# Editing a minibinder against a TraR/DksA family regulator

The target is a TraR/DksA family transcriptional regulator from Desulfovibrionaceae.

Target sequence: MTLTTQQRNELRERMQREIDGLEESIARLEQGLNPVAPDAAIGRLSRLDTMLNQGINQSSLSQSRTRLVRLQHALKRIDDPDFGTCAECGEAIPIARLLALPECDCCVECAE

Starting binder sequence: SGLPGERREERRARRRRLIAEANAERSAQQEALEREIREYVQDELGGRGEAVLQNLLRRARLQYSIKRSNAREAILAQ

Co-folded model of the target and the binder:
Amino acid sequence: MTLTTQQRNELRERMQREIDGLEESIARLEQGLNPVAPDAAIGRLSRLDTMLNQGINQSSLSQSRTRLVRLQHALKRIDDPDFGTCAECGEAIPIARLLALPECDCCVECAE
Amino acid sequence: SGLPGERREERRARRRRLIAEANAERSAQQEALEREIREYVQDELGGRGEAVLQNLLRRARLQYSIKRSNAREAILAQ
């Protein structure tokens, strides 16, 4: 099944919006702009609080960077004839899945 | 996308096994962290620490939810 020009344009626009948002989020995480817990009231709890915040930030940064790379790769391929084809089984990826996750390269069944 | 010569069903079984192992390890680490949080808050704040405890546990759970997602994604990229 071939994506229409309208579908490709919508996906391109969604990918660009997601890329822009991810770049902003990554910049914030790299600058260390983390909320401080209001109830970090005691110095010994401050170390635990810092560890938890840094763990979340490092995990979130890793997740965002990976997704950014995948979205950038998908955007480069948006005009390819085989864009939207599952890399595992070769079936068309449903448009609803592509609209929800433009960076996906597998259908739901293969992604399990 | 998989090991050379690997069949689809073998690839799915390998990935499922690796994801289960990664999830089990992260669950064990999360349990240890949550136990440390409960002990620390009880020792420092006692019964006055319920709001702090729930905030820290929520953050630990968030951290490990992200770690599981990251591990799954890394395994699926193989």
């Amino acid at each position: 099944m071939t994506l229409t020009t309208q579908q490709r344009n919508e996906l391109r626009e969604r990918m660009q919006r997601e890329i822009d948002g991810l770049e902003e989020s990554i910049a914030r995480l790299e600058q260390g702009l983390n909320p401080v817990a209001p109830d970090a009231a005691i110095g010994r709890l401050s170390r635990l609080d810092t560890m938890l915040n840094q763990g979340i930030n490092q995990s979130s940064l890793s997740q965002s960077r990976t997704r950014l790379v995948r979205l950038q790769h998908a955007l480069k391929r948006i005009d390819d004839p085989d864009f939207g084809t599952c890399a595992e089984c070769g079936e068309a990826i449903p448009i609803a899945r592509l609209l929800a996750l433009p960076e996906c390269d597998c259908c739901v069944e293969c992604a399990e | 996308s998989g090991l050379p010569g690997e069949r689809r069903e073998e690839r799915r079984a390998r990935r499922r096994r690796l994801i289960a192992e990664a999830n089990a390890e992260r669950s064990a680490q999360q349990e240890a962290l949550e136990r440390e949080i409960r002990e620390y808050v009880q020792d420092e704040l006692g019964g006055r620490g319920e709001a702090v405890l729930q905030n820290l546990l929520r953050r630990a759970r968030l951290q490990y939810s992200i770690k599981r997602s990251n591990a799954r994604e890394a395994i699926l990229a193989q």

All structures and effects here come from computing and comparing predicted interfaces, and none is measured.

## R8F

Q: With the starting design as the parent, what does R8F do in the binder's first helix?

A: Predicted binding is essentially unchanged. The arginine rests against target C89, whereas the phenylalanine lies against target C110. One contact with a cysteine seems to substitute for another, so a positive charge at this position appears dispensable in this parent. The edit is not kept.

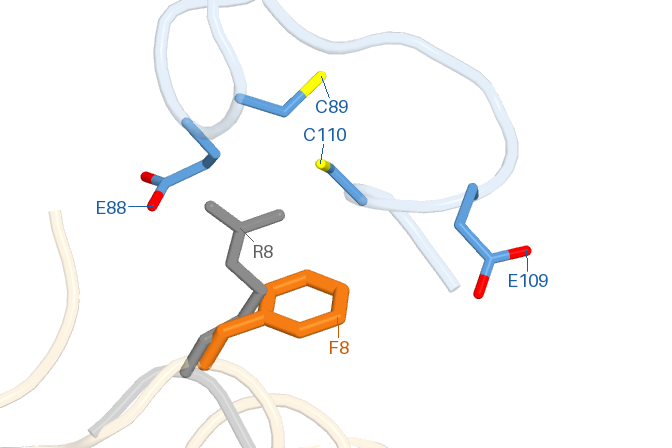
R8F near target E88, C89, E109 and C110, with the old side chain in gray, the new one in orange and target residues in blue. Throughout, dashed lines are the polar contacts of just the one model drawn; the text goes by what most predictions agree on, which may be fewer bonds.

## R15Q and E73T

Q: How does a candidate fare with R15Q in the first helix and E73T in the second?

A: It is inferior by the score and is set aside. In the parent, binder R15 forms a salt bridge with target E88, while binder E73 grazes target T66 and R70. The candidate cannot be placed reliably on the target, so its contacts are unknown. Neutral glutamine cannot replace a salt bridge, which may explain the loss, but either edit could be responsible.

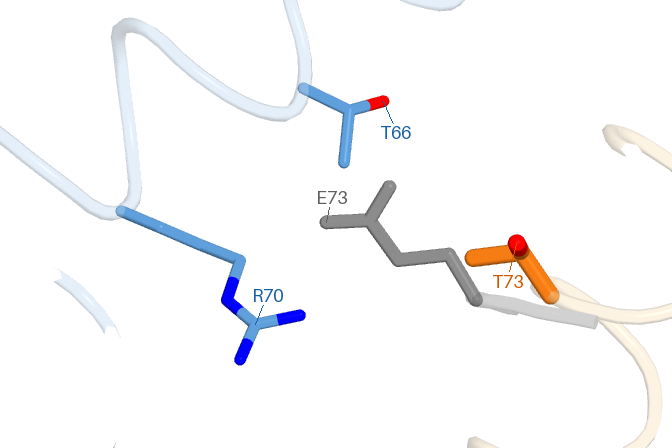
E73T beside target T66 and R70.

## I66K

Q: What follows from I66K in the second helix?

A: Predicted affinity falls sharply, and the parent keeps I66. The isoleucine sits against S59 and Q63 on a target helix, and with lysine no dependable arrangement of the complex emerges. Although both target residues are polar, they seem to offer a packing surface, where partly burying a charge would be costly.

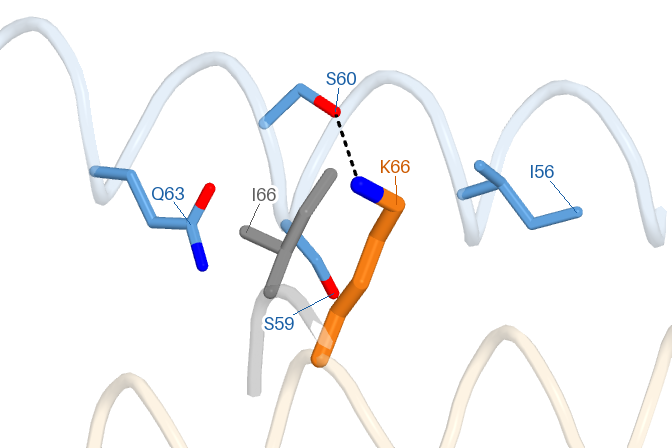
I66K with target I56, S59, S60 and Q63.

## R59W

Q: What happens when R59W puts an aromatic side chain in the second helix?

A: The edit is predicted to destabilize the complex severely, so R59 stays. This binder arginine forms a salt bridge with target D49, donates a hydrogen bond to target N53 and leans on target I56. The candidate's binding geometry is uncertain, but a rigid, neutral tryptophan is unlikely to reproduce that combination of charge, reach and hydrogen bonding.

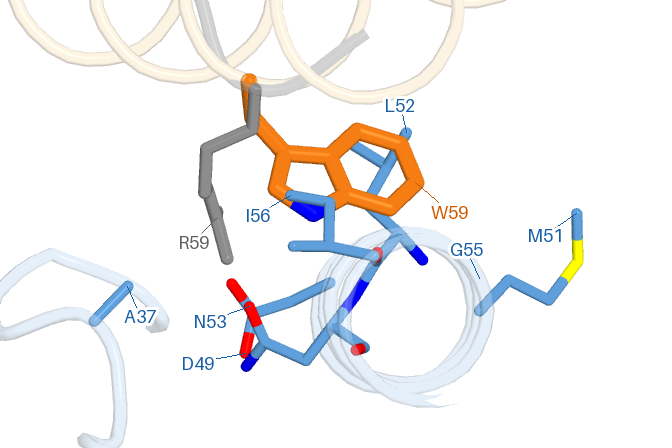
R59W, laid onto the parent's pose, among target A37, D49, M51, L52, N53, G55 and I56.

## R72K

Q: How does R72K, late in the second helix, compare with the parent?

A: The two are about level by the score. Binder R72 donates a hydrogen bond to the backbone of target A111, while the lysine keeps the positive charge but finds no lasting partner. That hydrogen bond therefore seems to contribute little by itself. The parent retains R72.

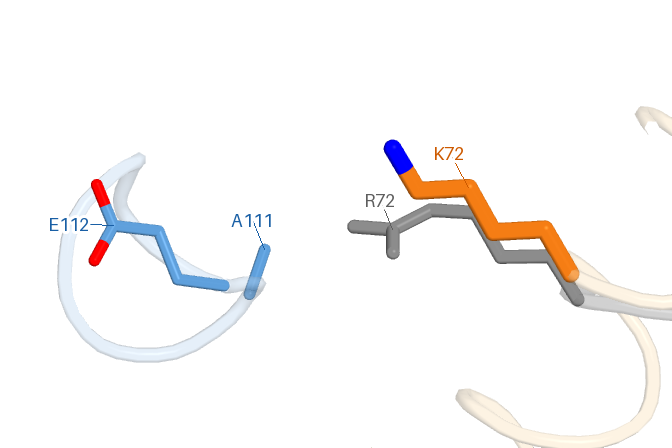
R72K next to target A111 and E112.

## K67L

Q: What is the effect of K67L in the second helix?

A: The predicted effect is negative, and the edit is dropped. Binder K67 only brushes target S59, and the leucine candidate has no trustworthy placement, so the contacts do not explain the result. One possibility is that this position at the rim of the interface suits a polar or charged side chain.

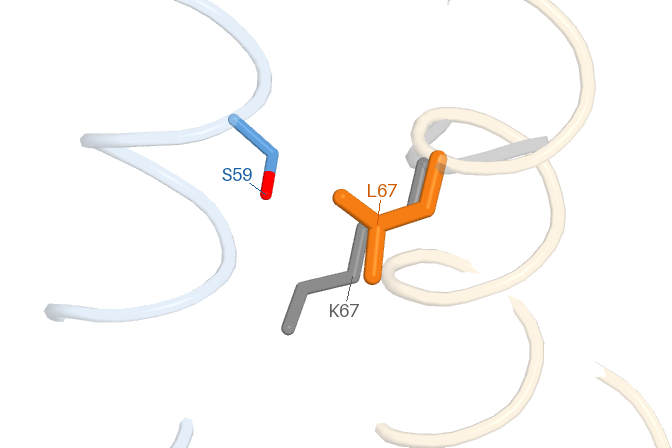
K67L beside target S59.

## R11L

Q: Where does R11L, in the first helix, leave predicted binding?

A: Predicted binding is reduced. Binder R11 both lies against target E88, a loop residue, and forms a salt bridge with it. The leucine's contacts cannot be read with confidence, but it has no charge to offer a carboxylate, so the missing ion pair is a likely cause. R11 remains.

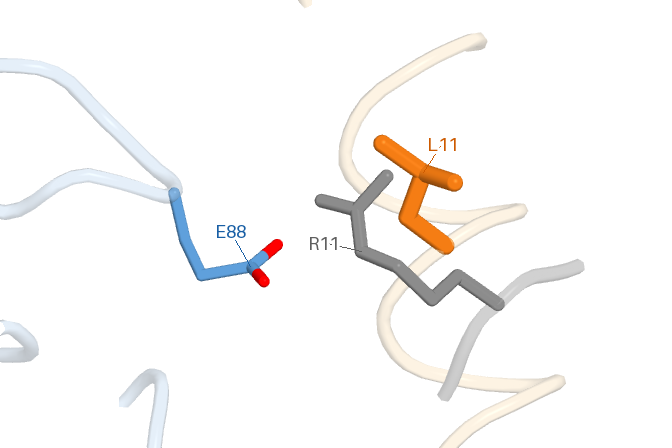
R11L beside target E88.

## Q63N

Q: What comes of Q63N, which shortens an amide side chain in the second helix?

A: Predicted affinity falls, and the parent is unchanged. Binder Q63 fits against target G55, where the absence of a side chain leaves the helix backbone accessible. Asparagine may be too short to reach that surface, although the candidate's modelled complex is too uncertain to confirm it.

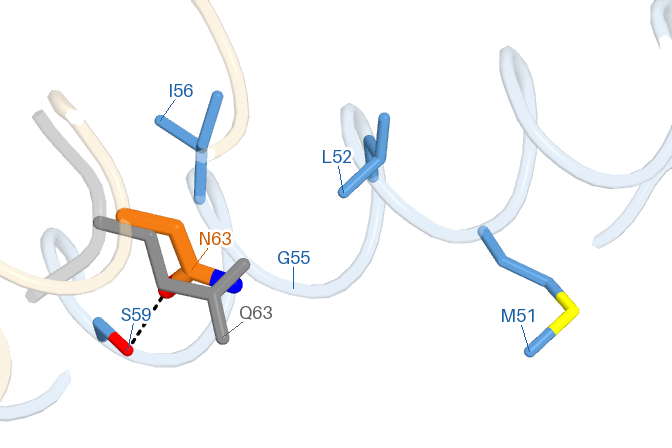
Binder edit Q63N with target M51, L52, G55, I56 and S59.

## R72V

Q: How does the second helix respond to R72V?

A: This edit is predicted to destabilize the complex and is not adopted. Valine's side chain cannot make the arginine's hydrogen bond to the backbone of target A111, and no clear binding mode is found. Since lysine gives up that bond without penalty, the cause more plausibly lies in the lost charge or length, or in valine's lower helix propensity.

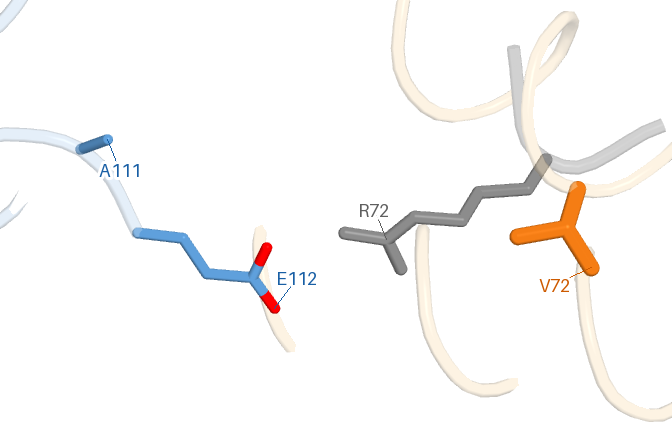
R72V next to target A111 and E112.

## Y40R

Q: What does Y40R do toward the end of the first helix?

A: Predicted binding is improved, and this candidate becomes the parent. The tyrosine lies against target R44 and L48. The arginine keeps the L48 contact but brings its charge close to target R47, which is also positive. Elsewhere, binder R11 stops packing against target E88. These changes do not account for the gain, so they are weak grounds for thinking the site needs a positive charge.

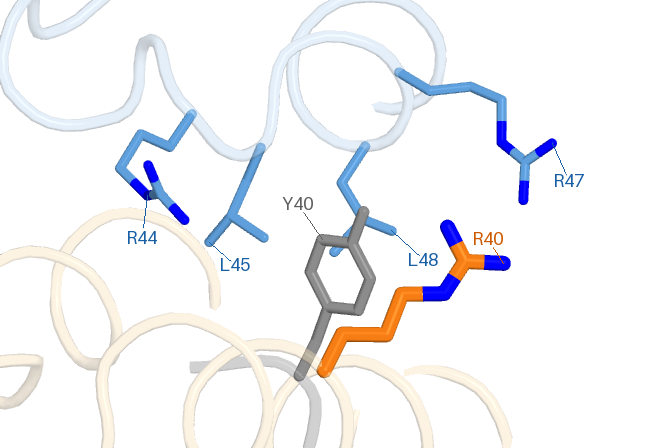
Y40R among target R44, L45, R47 and L48.

## V52I

Q: What is the result of V52I, early in the second helix?

A: Predicted affinity rises, so I52 is carried forward alongside R40. The valine contacts target I42, whereas the isoleucine just reaches target L45, and binder E44 gains a contact with target R44. The extra carbon may shift how this end of the binder settles, though the isoleucine's light contact hardly explains the result alone.

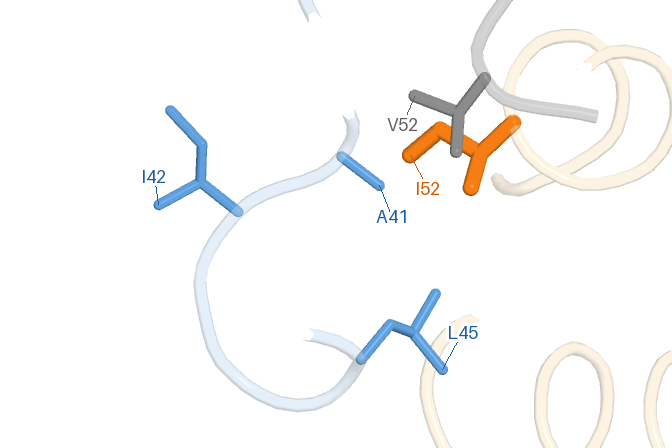
V52I with target A41, I42 and L45.

## L56I

Q: Does it matter when L56I exchanges a leucine in the second helix for its isomer?

A: The candidate is far inferior by the score, and L56 is retained. The binder's leucine nestles against target L52, while the isoleucine only skims target L48 and L52. The two side chains are equal in size and similarly hydrophobic, which points to shape. Branching next to the backbone probably keeps isoleucine from filling the same space.

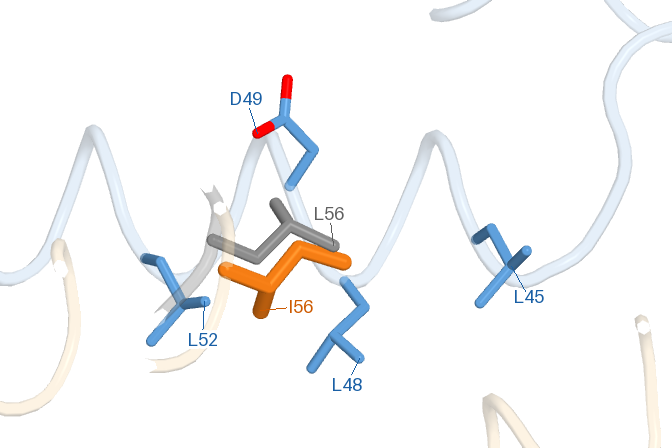
Binder edit L56I with target L45, L48, D49 and L52.

## I66L

Q: What about the reverse exchange, I66L, further along that helix?

A: The predicted effect is neutral, and the edit is not taken up. Binder I66 contacts target S59 and Q63, and leucine keeps only S59. Also lost are the hydrogen bond from binder S1 to target E88 and the packing of binder L33 and E44 against target L52 and R44, respectively. Given the result with lysine, hydrophobic character seems to matter more here than exact shape.

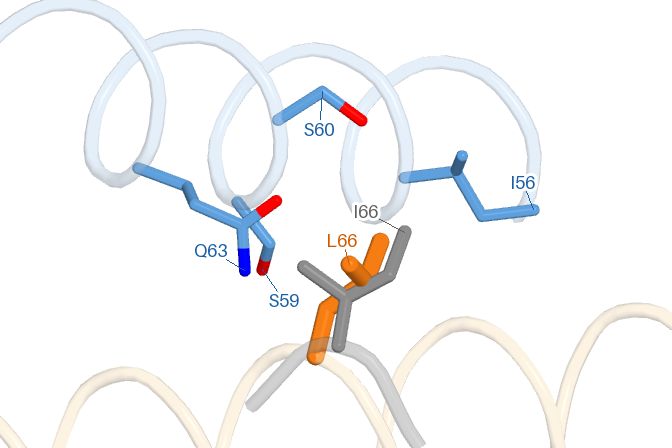
I66L with target I56, S59, S60 and Q63.

## K67F

Q: How does a candidate with K67F in the second helix rank?

A: It is inferior to the parent by the score, so K67 stays. Lysine and phenylalanine both make only glancing contact with target S59, leaving no obvious explanation at the interface. Leucine is also unfavorable here, which suggests that a hydrophobic side chain finds too little to bury to offset the loss of lysine.

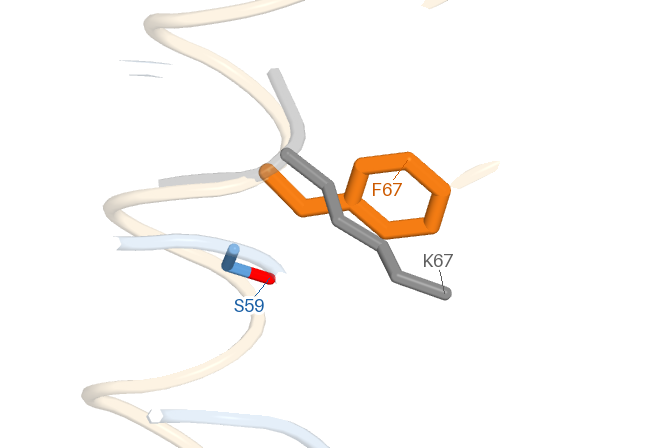
K67F beside target S59.

## R40V and L76R

Q: What do R40V in the first helix and L76R near the end of the second do together?

A: The pair is predicted to stabilize the complex, and both edits enter the parent. Binder R40 has only marginal contact with target L45 and L48 by this stage, whereas V40 sits against target R44, L45 and L48. Binder L76 scarcely meets target A111, whereas R76 rests on it and donates hydrogen bonds to the backbone of target C110 and A111.

Elsewhere, binder D43 gains a salt bridge with target R44, and binder I52 settles against target L45. Binder S1 loses a hydrogen bond to target E88, and binder E44 comes away from target R44 and L45. Valine may let the helices fit more closely, and arginine suits the free carbonyls at a helix end, but neither edit can be credited alone.

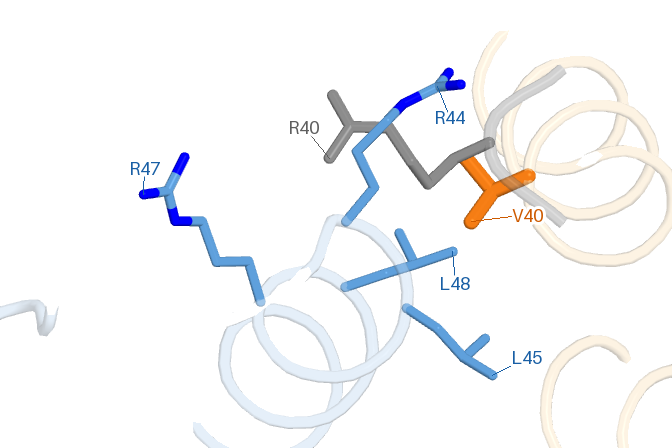
R40V among target R44, L45, R47 and L48.

## R8I and R11D

Q: What happens when the first helix carries both R8I and R11D?

A: Predicted binding is reduced, and neither edit is kept. In the parent, binder R8 contacts target C89 and hydrogen-bonds to the backbone of target E88, while binder R11 forms a salt bridge with E88. I8 merely grazes E88, and D11 has no stable partner. Binder R72 and R76 also lose their hydrogen bonds to target A111 and C110, respectively. An acid near E88 is plausibly unfavorable, and R11L also suggests that the salt bridge matters, but the two edits are not separated here.

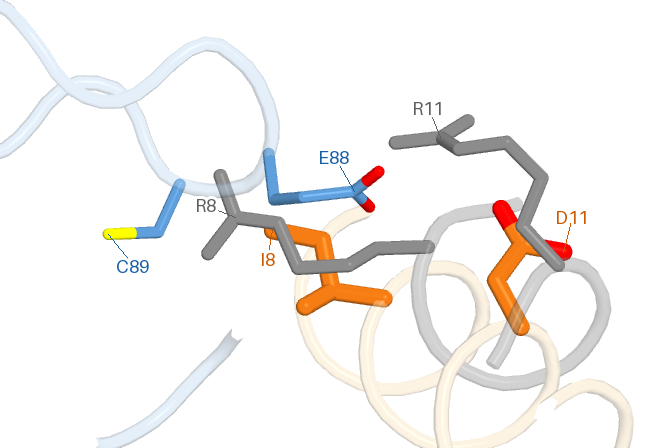
R8I and R11D near target E88 and C89.

## L33P and S69A

Q: What is the outcome of L33P in the first helix combined with S69A in the second?

A: The predicted effect is strongly negative, and the parent stands. Binder L33 lightly touches target L48, M51 and L52, while proline makes no consistent contact. At binder position 69, serine and alanine alike just brush target Q63. Binder Q63 gains contact with target I56, but binder I66 loses target Q63 and binder R76 loses its hydrogen bond to target C110. Proline, which disrupts a helix's backbone hydrogen bonding, is the likelier cause, although S69A may contribute.

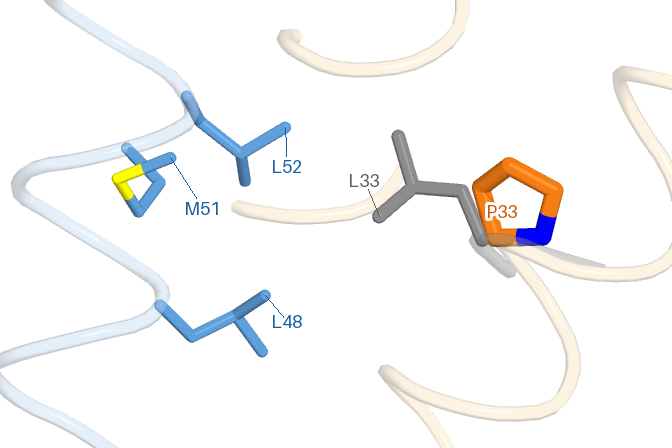
L33P with target L48, M51 and L52.

## I66L alongside V40 and R76

Q: How does I66L fare now that the parent carries V40 and R76?

A: Predicted affinity holds about steady. Once more the leucine keeps the contact with target S59 and gives up the one with target Q63. The same result in two parents supports the view that either hydrophobic isomer can serve here. The parent keeps I66.

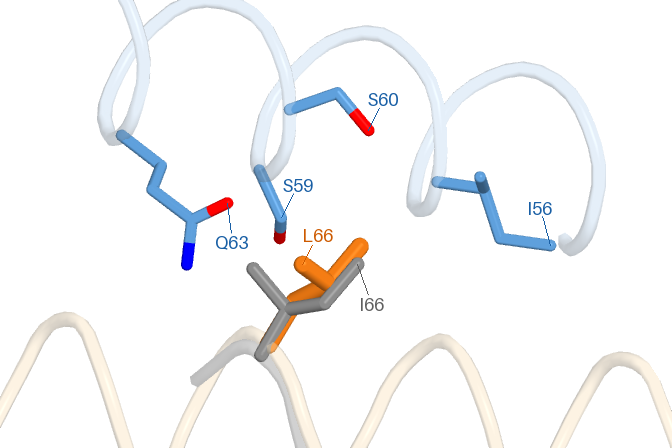
I66L in this parent, with target I56, S59, S60 and Q63.

## The highest-ranked design

The best candidate is the one produced by R40V and L76R. Relative to the start it carries Y40V, V52I and L76R, its predicted binding is greatly improved, and its interface is modelled with confidence.

Final binder sequence: SGLPGERREERRARRRRLIAEANAERSAQQEALEREIREVVQDELGGRGEAILQNLLRRARLQYSIKRSNAREAIRAQ

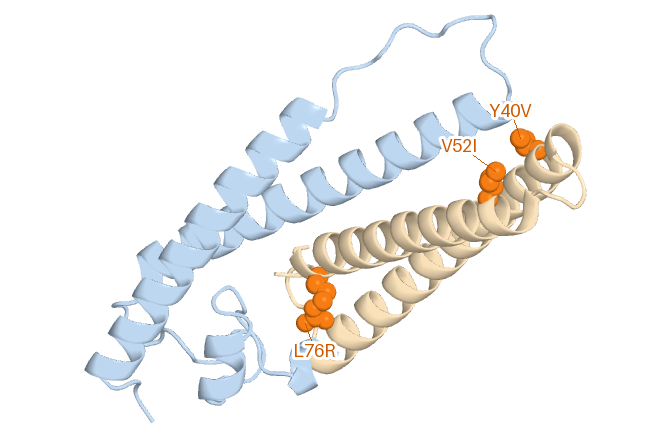
The whole final complex, with the target in pale blue, the binder in pale orange and the side chains that differ from the start as orange spheres.

## What this target wants from a binder

The predictions favor a close fit along the target's helical surface from R44 to Q63. At the center, they favor leucine at binder position 56 against target L52, arginine at 59 against target D49, N53 and I56, and glutamine at 63 over target G55. Position 66 takes isoleucine or leucine against target S59, whose backbone also accepts a hydrogen bond from binder N70. In the best design, binder I37, V40, L45 and I52 cover the hydrophobic patch at target L45 and L48.

Around this core, the favored design uses charged side chains. Binder R11 and R15 pair with target E88, binder D43 with target R44, and binder E73 with target R70, while binder R76 reaches the backbone of target C110 and A111. In the starting design, position 72 accepts arginine or lysine, and position 8 arginine or phenylalanine.

The predictions argue most strongly against isoleucine at binder position 56, tryptophan at 59, lysine at 66 and, probably, proline within the first helix. They also disfavor shortening binder Q63, placing valine at 72, making 67 hydrophobic and removing the arginines that form salt bridges with target E88.